# Design review: a nanobody against a NUDIX hydrolase

Target, a NUDIX hydrolase: MLILIAGPYRSGTGDDPEKMAANLKRLEQPSHALFAAGHVPMIGEWVALPIWHAAGGKSVGDALYEEIFHPVAGRLLQLCEGVLRLPGDSKGADNDVRIARERGIPVWHRLEDVPGCG

Starting nanobody: QVQLVESGGGLVQAGGSLRLSCGASGTTFGINIMGWYRQASGKQRELVASILPYDALVYADSVKGRFTISRDNAKNTVYLQMNSLKPEDTAVYYCKAVPVGYTGAASYWGQGTQVTVSS

Predicted complex (target, then binder):
């Protein structure tokens, strides 16, 4: 399955580089286990950051950031077959879960609940 | 054992430009964040600009639109292009490198380069 990993990136960090980088590491942590179980993991930031650069993005949290990152996750969810929601406060990740539930695709809150990862 | 060497500081008139360079040498394995901080006399050291994994860019509000951080991947060098300089940009500018991994390794700092902006 194509599985979106959703969780905090910028939320709650005050744009602290070390906190944002740590959040990205946490998003990436389950990716190998998902791959080994025969899935394709996806993180919105993996797609959104190159697009933001191509559009001429200047700083995290600029107008282009807001216009690109949220819609990227939404468009990926049209193709994704499930969502792994990691812990932590994130409006973006909550919105990803809402969209997934509206589309009737599974949402997991623990890696071990994902098919083949238990 | 990362060594960071800043260069490009100096005295410049308000409205002028400077380009700071920071070369990283030694063992750079696991370094994922590089950036610039500054400390004005009597003030706390503050973030100016940083490059995060996948080149996410962070700037302090006071420098947005005037300063640009970039890197040369082949040279392990990070740059800070500073345009439209103001007297309040006067500070010692420090390069910082942060390894971001599961180990929580310590960050590295350069010795600093003085930037002085005259009115």

The site comprised a helical stretch of the target from Pro17 to Gln29, a largely hydrophobic patch including Trp46, Leu49 and Trp52, and the Lys58–Val60 loop. All structures and binding effects described here were computed, not measured. Numbering is sequential along each chain rather than by an antibody scheme, and every change was made in the binder.

## Trial 1: Ala106→Glu

Ala106, in CDR3, had no stable contact with the target. With Ala106→Glu, the predicted interaction was essentially undisturbed, and the starting design remained the current lead. The glutamate found no partner either. Binder Tyr59 lost its contacts with target Lys58 and Ser59, apparently at little cost.

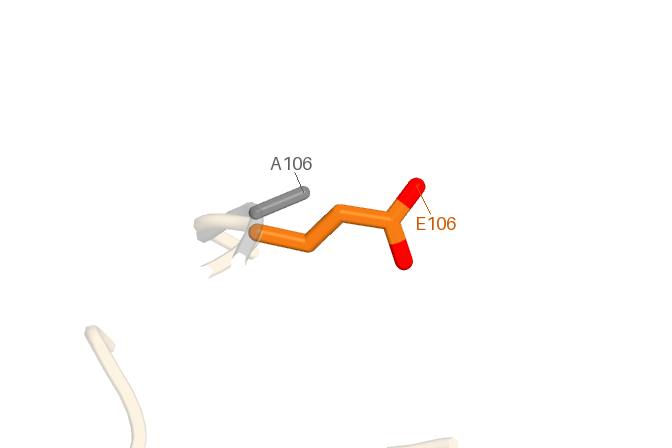
Ala106→Glu, with the old side chain gray and the new one orange; target residues, blue in other close-ups, are too distant to appear. Only one of the repeated predictions is pictured each time, with dashes for its possible hydrogen bonds; the text counts only contacts that most of the models share.

## Trial 2: Leu57→Ala/Tyr59→Lys

In CDR2, Leu57 lay against target Trp52 and paired backbones with target Val60, while Tyr59 touched target Lys58 and Ser59. The model suggested that these changes left affinity far lower than before. No reliable binding geometry emerged. Removing hydrophobic bulk may have loosened the backbone pairing, but neither change was isolated.

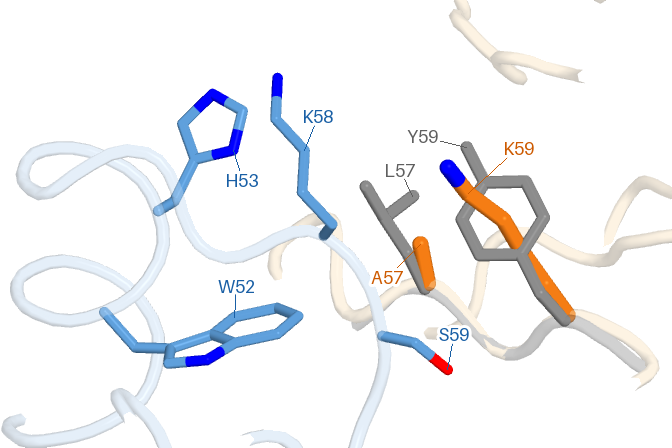
Leu57→Ala/Tyr59→Lys beside target Trp52, His53, Lys58 and Ser59.

## Trial 3: Leu52→Gln/Lys96→Tyr

Leu52 in CDR2 rested on target Pro17 and Met20, and Lys96 in CDR3 formed a salt bridge with target Glu18. This variant was expected to bind far more weakly than the current lead. It could not be placed with confidence, plausibly because it gave up a nonpolar contact and a charge pair together.

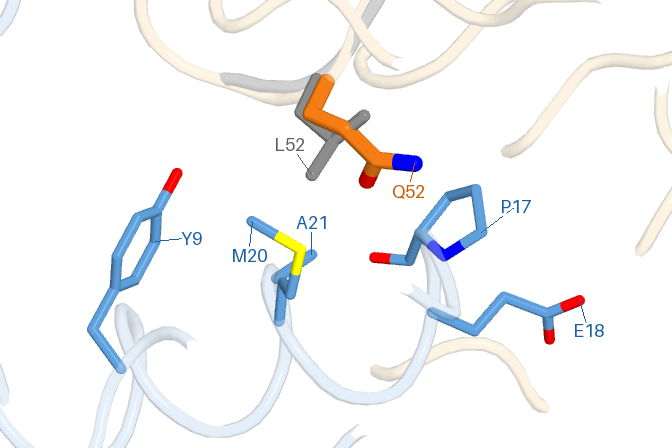
Leu52→Gln, overlaid on the earlier pose, near target Pro17, Glu18 and Met20.

## Trial 4: Ala56→Leu/Val100→Ala

Ala56 in CDR2 touched target Leu49, and Val100 in CDR3 touched target Ala21. Given both changes, the model expected diminished binding. Leu56 reached target Tyr9, Leu49, Trp52, Val60 and Tyr65, but Ala100 made no lasting contact, and binder Tyr59 loosened as in trial 1. Crowding at position 56 or the lost valine contact could have been responsible.

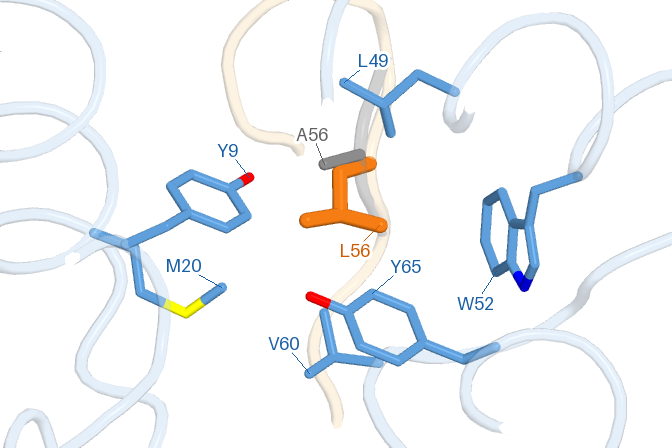
Ala56→Leu among target Tyr9, Leu49, Trp52, Val60 and Tyr65.

## Trial 5: Asp55→Gly/Tyr102→Leu

Asp55 in CDR2 shared a backbone hydrogen bond with target His53, and Tyr102 in CDR3 leaned on target Gln29. The pair seemed to hurt predicted binding badly. The model settled on no clear complex, so contacts could not show which change mattered.

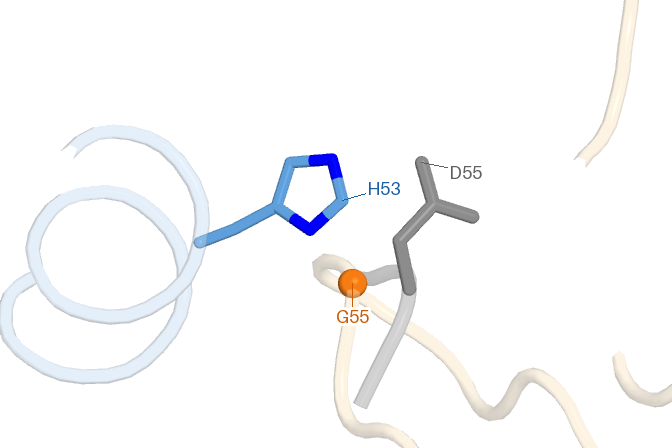
Asp55→Gly next to target His53.

## Trial 6: Pro53→Trp/Tyr59→Phe

In CDR2, Pro53 sat on target Ala21, and Tyr59 lay along target Lys58 and Ser59. Due to these changes, the modelled interaction was severely undermined. No dependable pose remained. A bulky indole replacing a compact, rigid proline may have disrupted the loop, although the missing tyrosine hydroxyl could also have contributed.

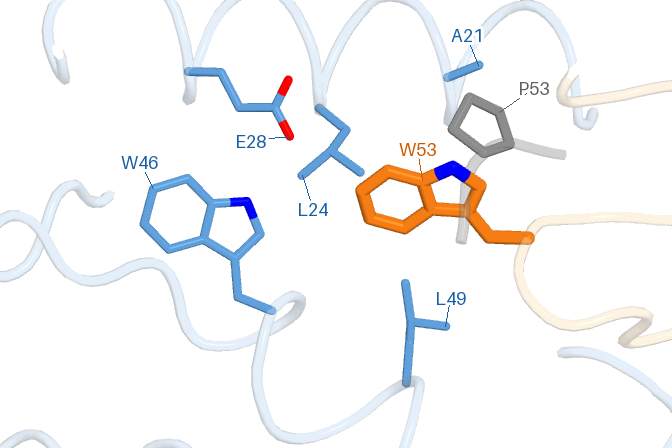
Pro53→Trp with target Ala21, Leu24, Glu28, Trp46 and Leu49.

## Trial 7: Asp55→Gly/Gly101→Lys

Asp55 had its backbone bond with target His53, while Gly101 in CDR3 grazed target Lys25. The model put affinity lower than before. Gly55 kept the bond and Lys101 found no steady partner; binder Tyr54 gained target Pro50, while binder Pro53 left target Ala21. A more flexible CDR2 or repulsion between the lysines might explain the decline.

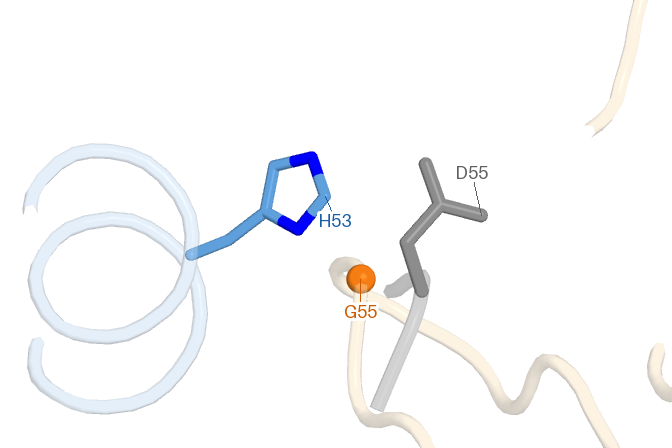
Asp55→Gly alongside target His53.

## Trial 8: Ala56→Val

Ala56, which touched target Leu49, was now changed alone. The variant was expected to bind more weakly than the current lead. Val56 added target Trp52 and binder Leu57 picked up target Lys58, while binder Tyr59 again loosened. As in trial 4, extra contact brought no benefit, suggesting little room for a larger side chain here.

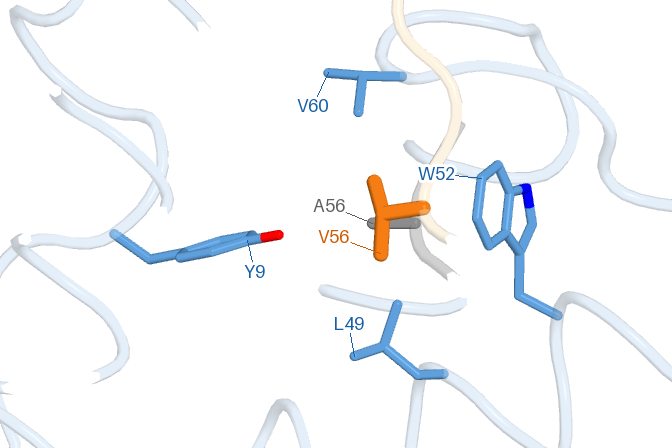
Ala56→Val facing target Tyr9, Leu49, Trp52 and Val60.

## Trial 9: Ile33→Val/Val98→Ala

Ile33 in CDR1 pressed on target Pro17, Glu18 and Ala21, and Val98 in CDR3 met the same glutamate. Given these changes, the model expected greatly improved binding, and the variant became the current lead. Val33 only brushed the helix, Ala98 retained its contact, and binder Val100 gained target Glu18 and Ala22. Trimming may have let CDR3 settle closer, though the credit belonged to the pair.

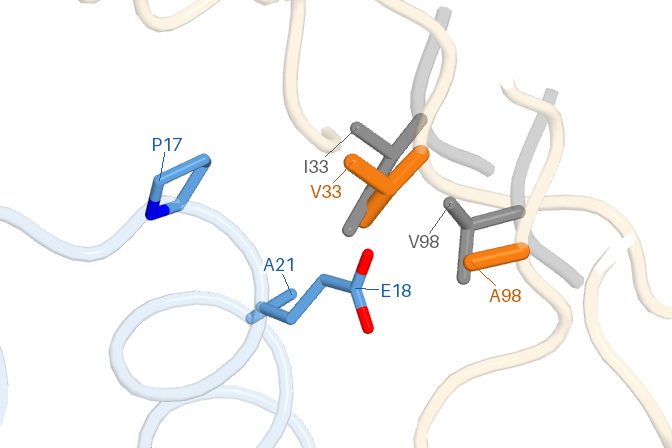
Ile33→Val/Val98→Ala by target Pro17, Glu18 and Ala21.

## Trial 10: Lys96→Tyr

Lys96 still formed its salt bridge with target Glu18. Tyrosine here seemed to hurt predicted binding. Binder Tyr96 and Ser107 both hydrogen-bonded to that glutamate, while binder Ala98 lost touch with it. Neutral hydrogen bonds apparently could not replace the charge pair.

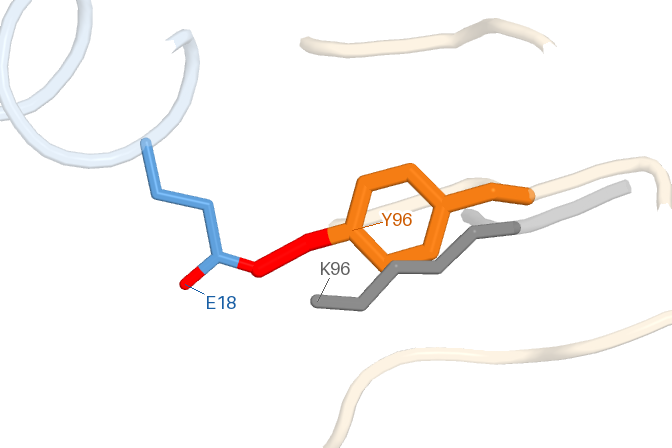
Lys96→Tyr opposite target Glu18.

## Trial 11: Ser50→Gly/Tyr54→Trp

In CDR2, Ser50 touched target Pro17, while Tyr54 nestled against target Leu24, Glu28 and Trp46, hydrogen-bonding to the glutamate. Due to these changes, the computed interaction was greatly weakened. Gly50 scarcely reached the proline, and Trp54 shifted to target Leu49 and Pro50, losing the glutamate bond. Neighbouring contacts rearranged too, including loss of the bond between binder Asp55 and target His53. The larger ring may not have fitted, although the glycine's role was unresolved.

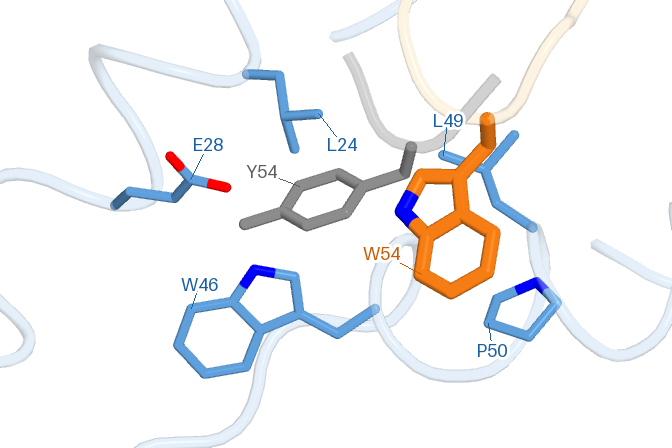
Tyr54→Trp amid target Leu24, Glu28, Trp46, Leu49 and Pro50.

## Trial 12: Gly101→Thr

Gly101 made only glancing contact with target Lys25. The model suggested that threonine left affinity about where it was, so the change was not kept. Thr101 skimmed target Ala22 and Lys25, and binder Tyr102 gained contacts with target Arg26 and Gln29, including a backbone hydrogen bond with the arginine. These additions seemed to bring little net benefit.

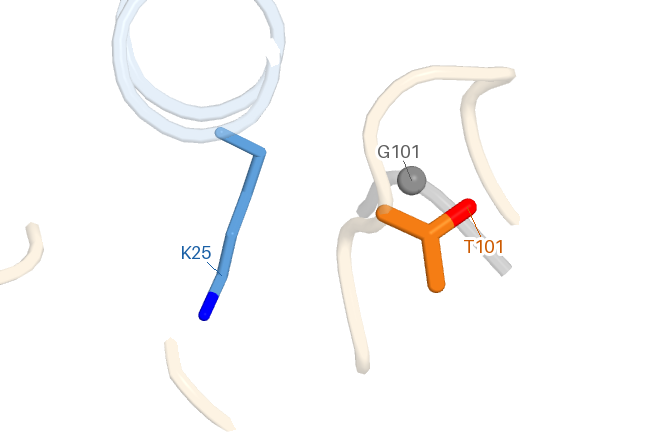
Gly101→Thr near target Lys25.

## Trial 13: Ala98→Val/Val100→Ala

Ala98 touched target Glu18, and Val100 spanned target Glu18, Ala21 and Ala22. The variant was expected to bind less tightly than the current lead. The restored Val98 still met the glutamate, but Ala100 lost hold of the helix. This echoed trial 4 and hinted that valine's reach mattered at position 100, though neither trial isolated it.

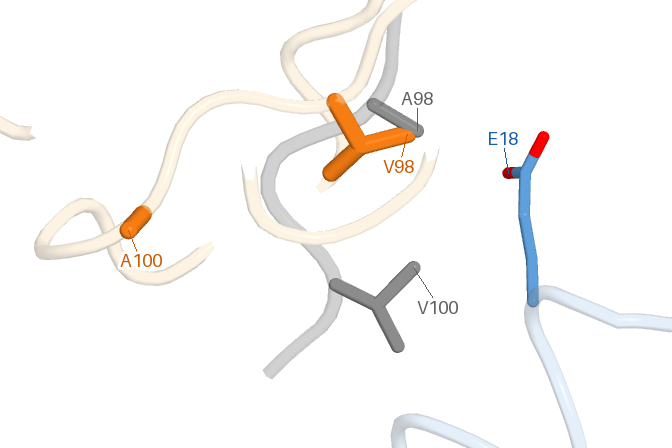
Ala98→Val/Val100→Ala near target Glu18, with the old binder overlaid on the new pose.

## Trial 14: Leu52→Asn/Pro53→Asn

Leu52 covered target Pro17 and Met20, and Pro53 covered target Ala21. Given two asparagines, the model expected sharply diminished binding. It found no convincing arrangement. Polar amides probably suited this nonpolar face poorly, and losing proline may also have slackened the loop.

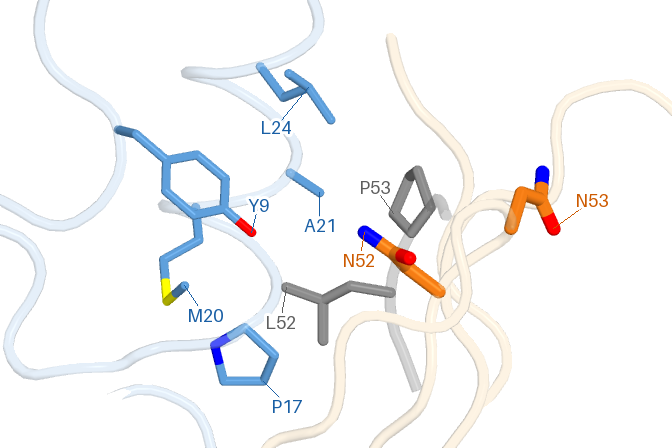
Leu52→Asn/Pro53→Asn, overlaid on the earlier pose, near target Pro17, Met20 and Ala21.

## Trial 15: Ala105→Thr

Ala105 in CDR3 had no persistent target contact. The change seemed not to matter for predicted binding and was not carried forward. Thr105 was equally unengaged, consistent with a position outside the interface.

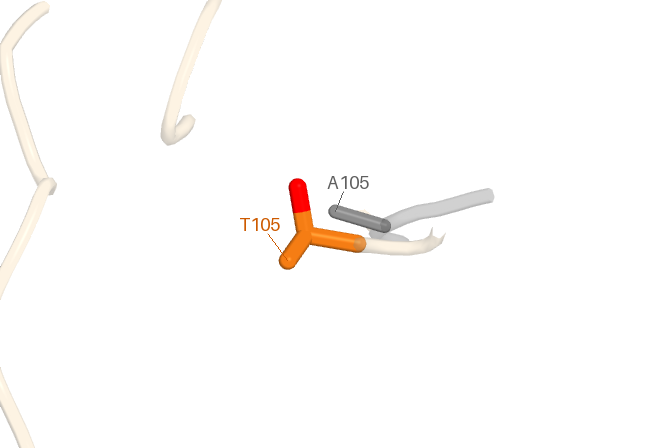
Ala105→Thr, with no target residue near enough to draw.

## Trial 16: Leu52→Trp/Tyr54→Met

Leu52 rested on target Pro17 and Met20, and Tyr54 on target Leu24, Glu28 and Trp46. Due to these changes, the predicted interaction was badly undermined. The binder's placement became uncertain. Tryptophan may have been too large, while methionine offered neither tyrosine's ring nor its hydroxyl.

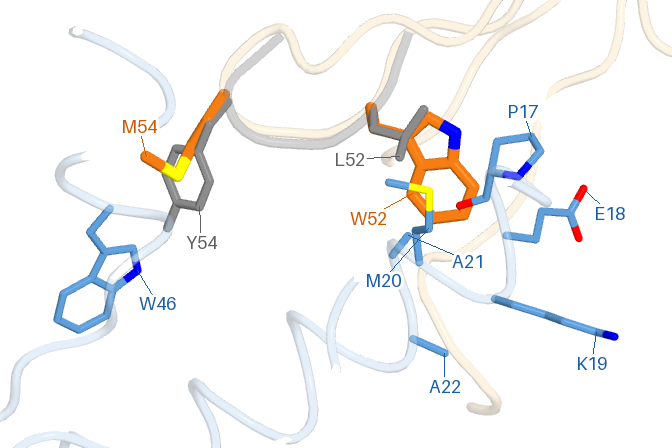
Leu52→Trp/Tyr54→Met, overlaid on the earlier pose, near target Pro17, Met20, Ala21 and Trp46.

## Trial 17: Tyr54→Glu

Tyr54, which lay against target Leu24 and Trp46 and hydrogen-bonded to target Glu28, was changed alone. The model suggested that glutamate left affinity far lower than before. No trustworthy pose resulted. The likely cause was a carboxylate replacing an aromatic ring in hydrophobic surroundings, beside another negative charge.

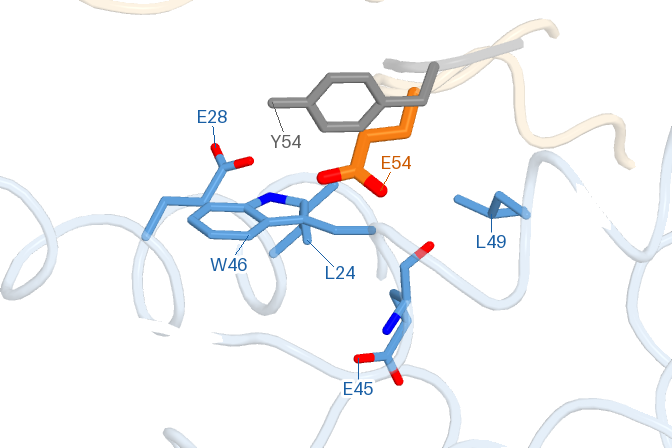
Tyr54→Glu, overlaid on the earlier pose, near target Leu24, Glu28, Glu45 and Trp46.

## Trial 18: Pro99→Arg

Pro99 in CDR3 made no sustained contact with the target. The variant was expected to bind more tightly than the current lead, and replaced it. Arg99 had no steady partner either. Binder Tyr102 gained contacts with target Arg26 and Gln29, but similar gains had not helped in trial 12, so contacts did not explain the result. A freer backbone or longer-range electrostatics remained possibilities.

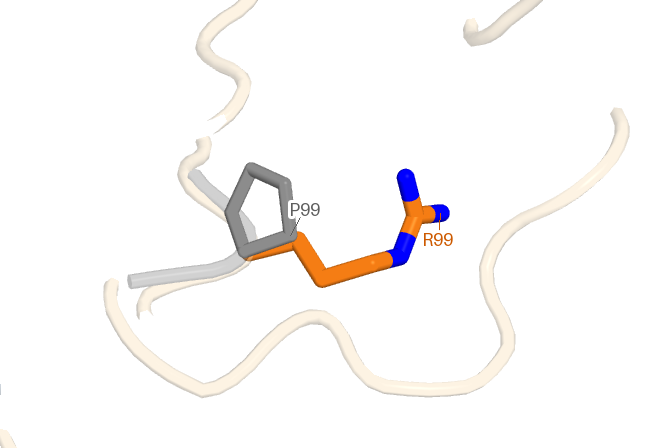
Pro99→Arg, with no target residue close enough to show.

## The resulting design and what the predictions favor

The best design carried Ile33→Val/Val98→Ala/Pro99→Arg. It had a confidently modelled interface and was predicted to bind far better than the starting nanobody.

Final sequence: QVQLVESGGGLVQAGGSLRLSCGASGTTFGINVMGWYRQASGKQRELVASILPYDALVYADSVKGRFTISRDNAKNTVYLQMNSLKPEDTAVYYCKAARVGYTGAASYWGQGTQVTVSS

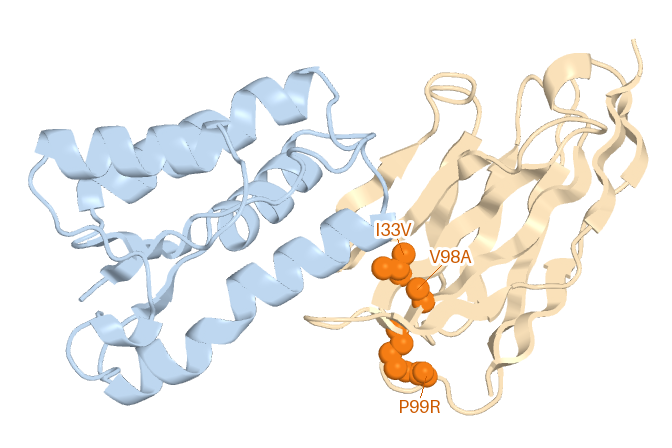
The final complex, with the target pale blue, the binder pale orange and the changed side chains as orange spheres.

The predictions favor an interface carried largely by the binder's CDR2. Position 54 suits tyrosine, with its ring against target Leu24 and Trp46 and a hydrogen bond to target Glu28. Paired changes also support keeping nonpolar Leu52 and Pro53 on the target helix, and Leu57 beside target Trp52 and Val60. Position 56 is best left small.

Around target Glu18, they favor a positively charged Lys96, the compact pair Val33 and Ala98, and probably Val100. Arginine is preferred to proline at position 99, for uncertain reasons, whereas the changes at 105 and 106 made little difference. They argue against an acid at 54, polar or oversized residues at 52 and 53, trading away the salt bridge, and adding bulk merely to gain contacts.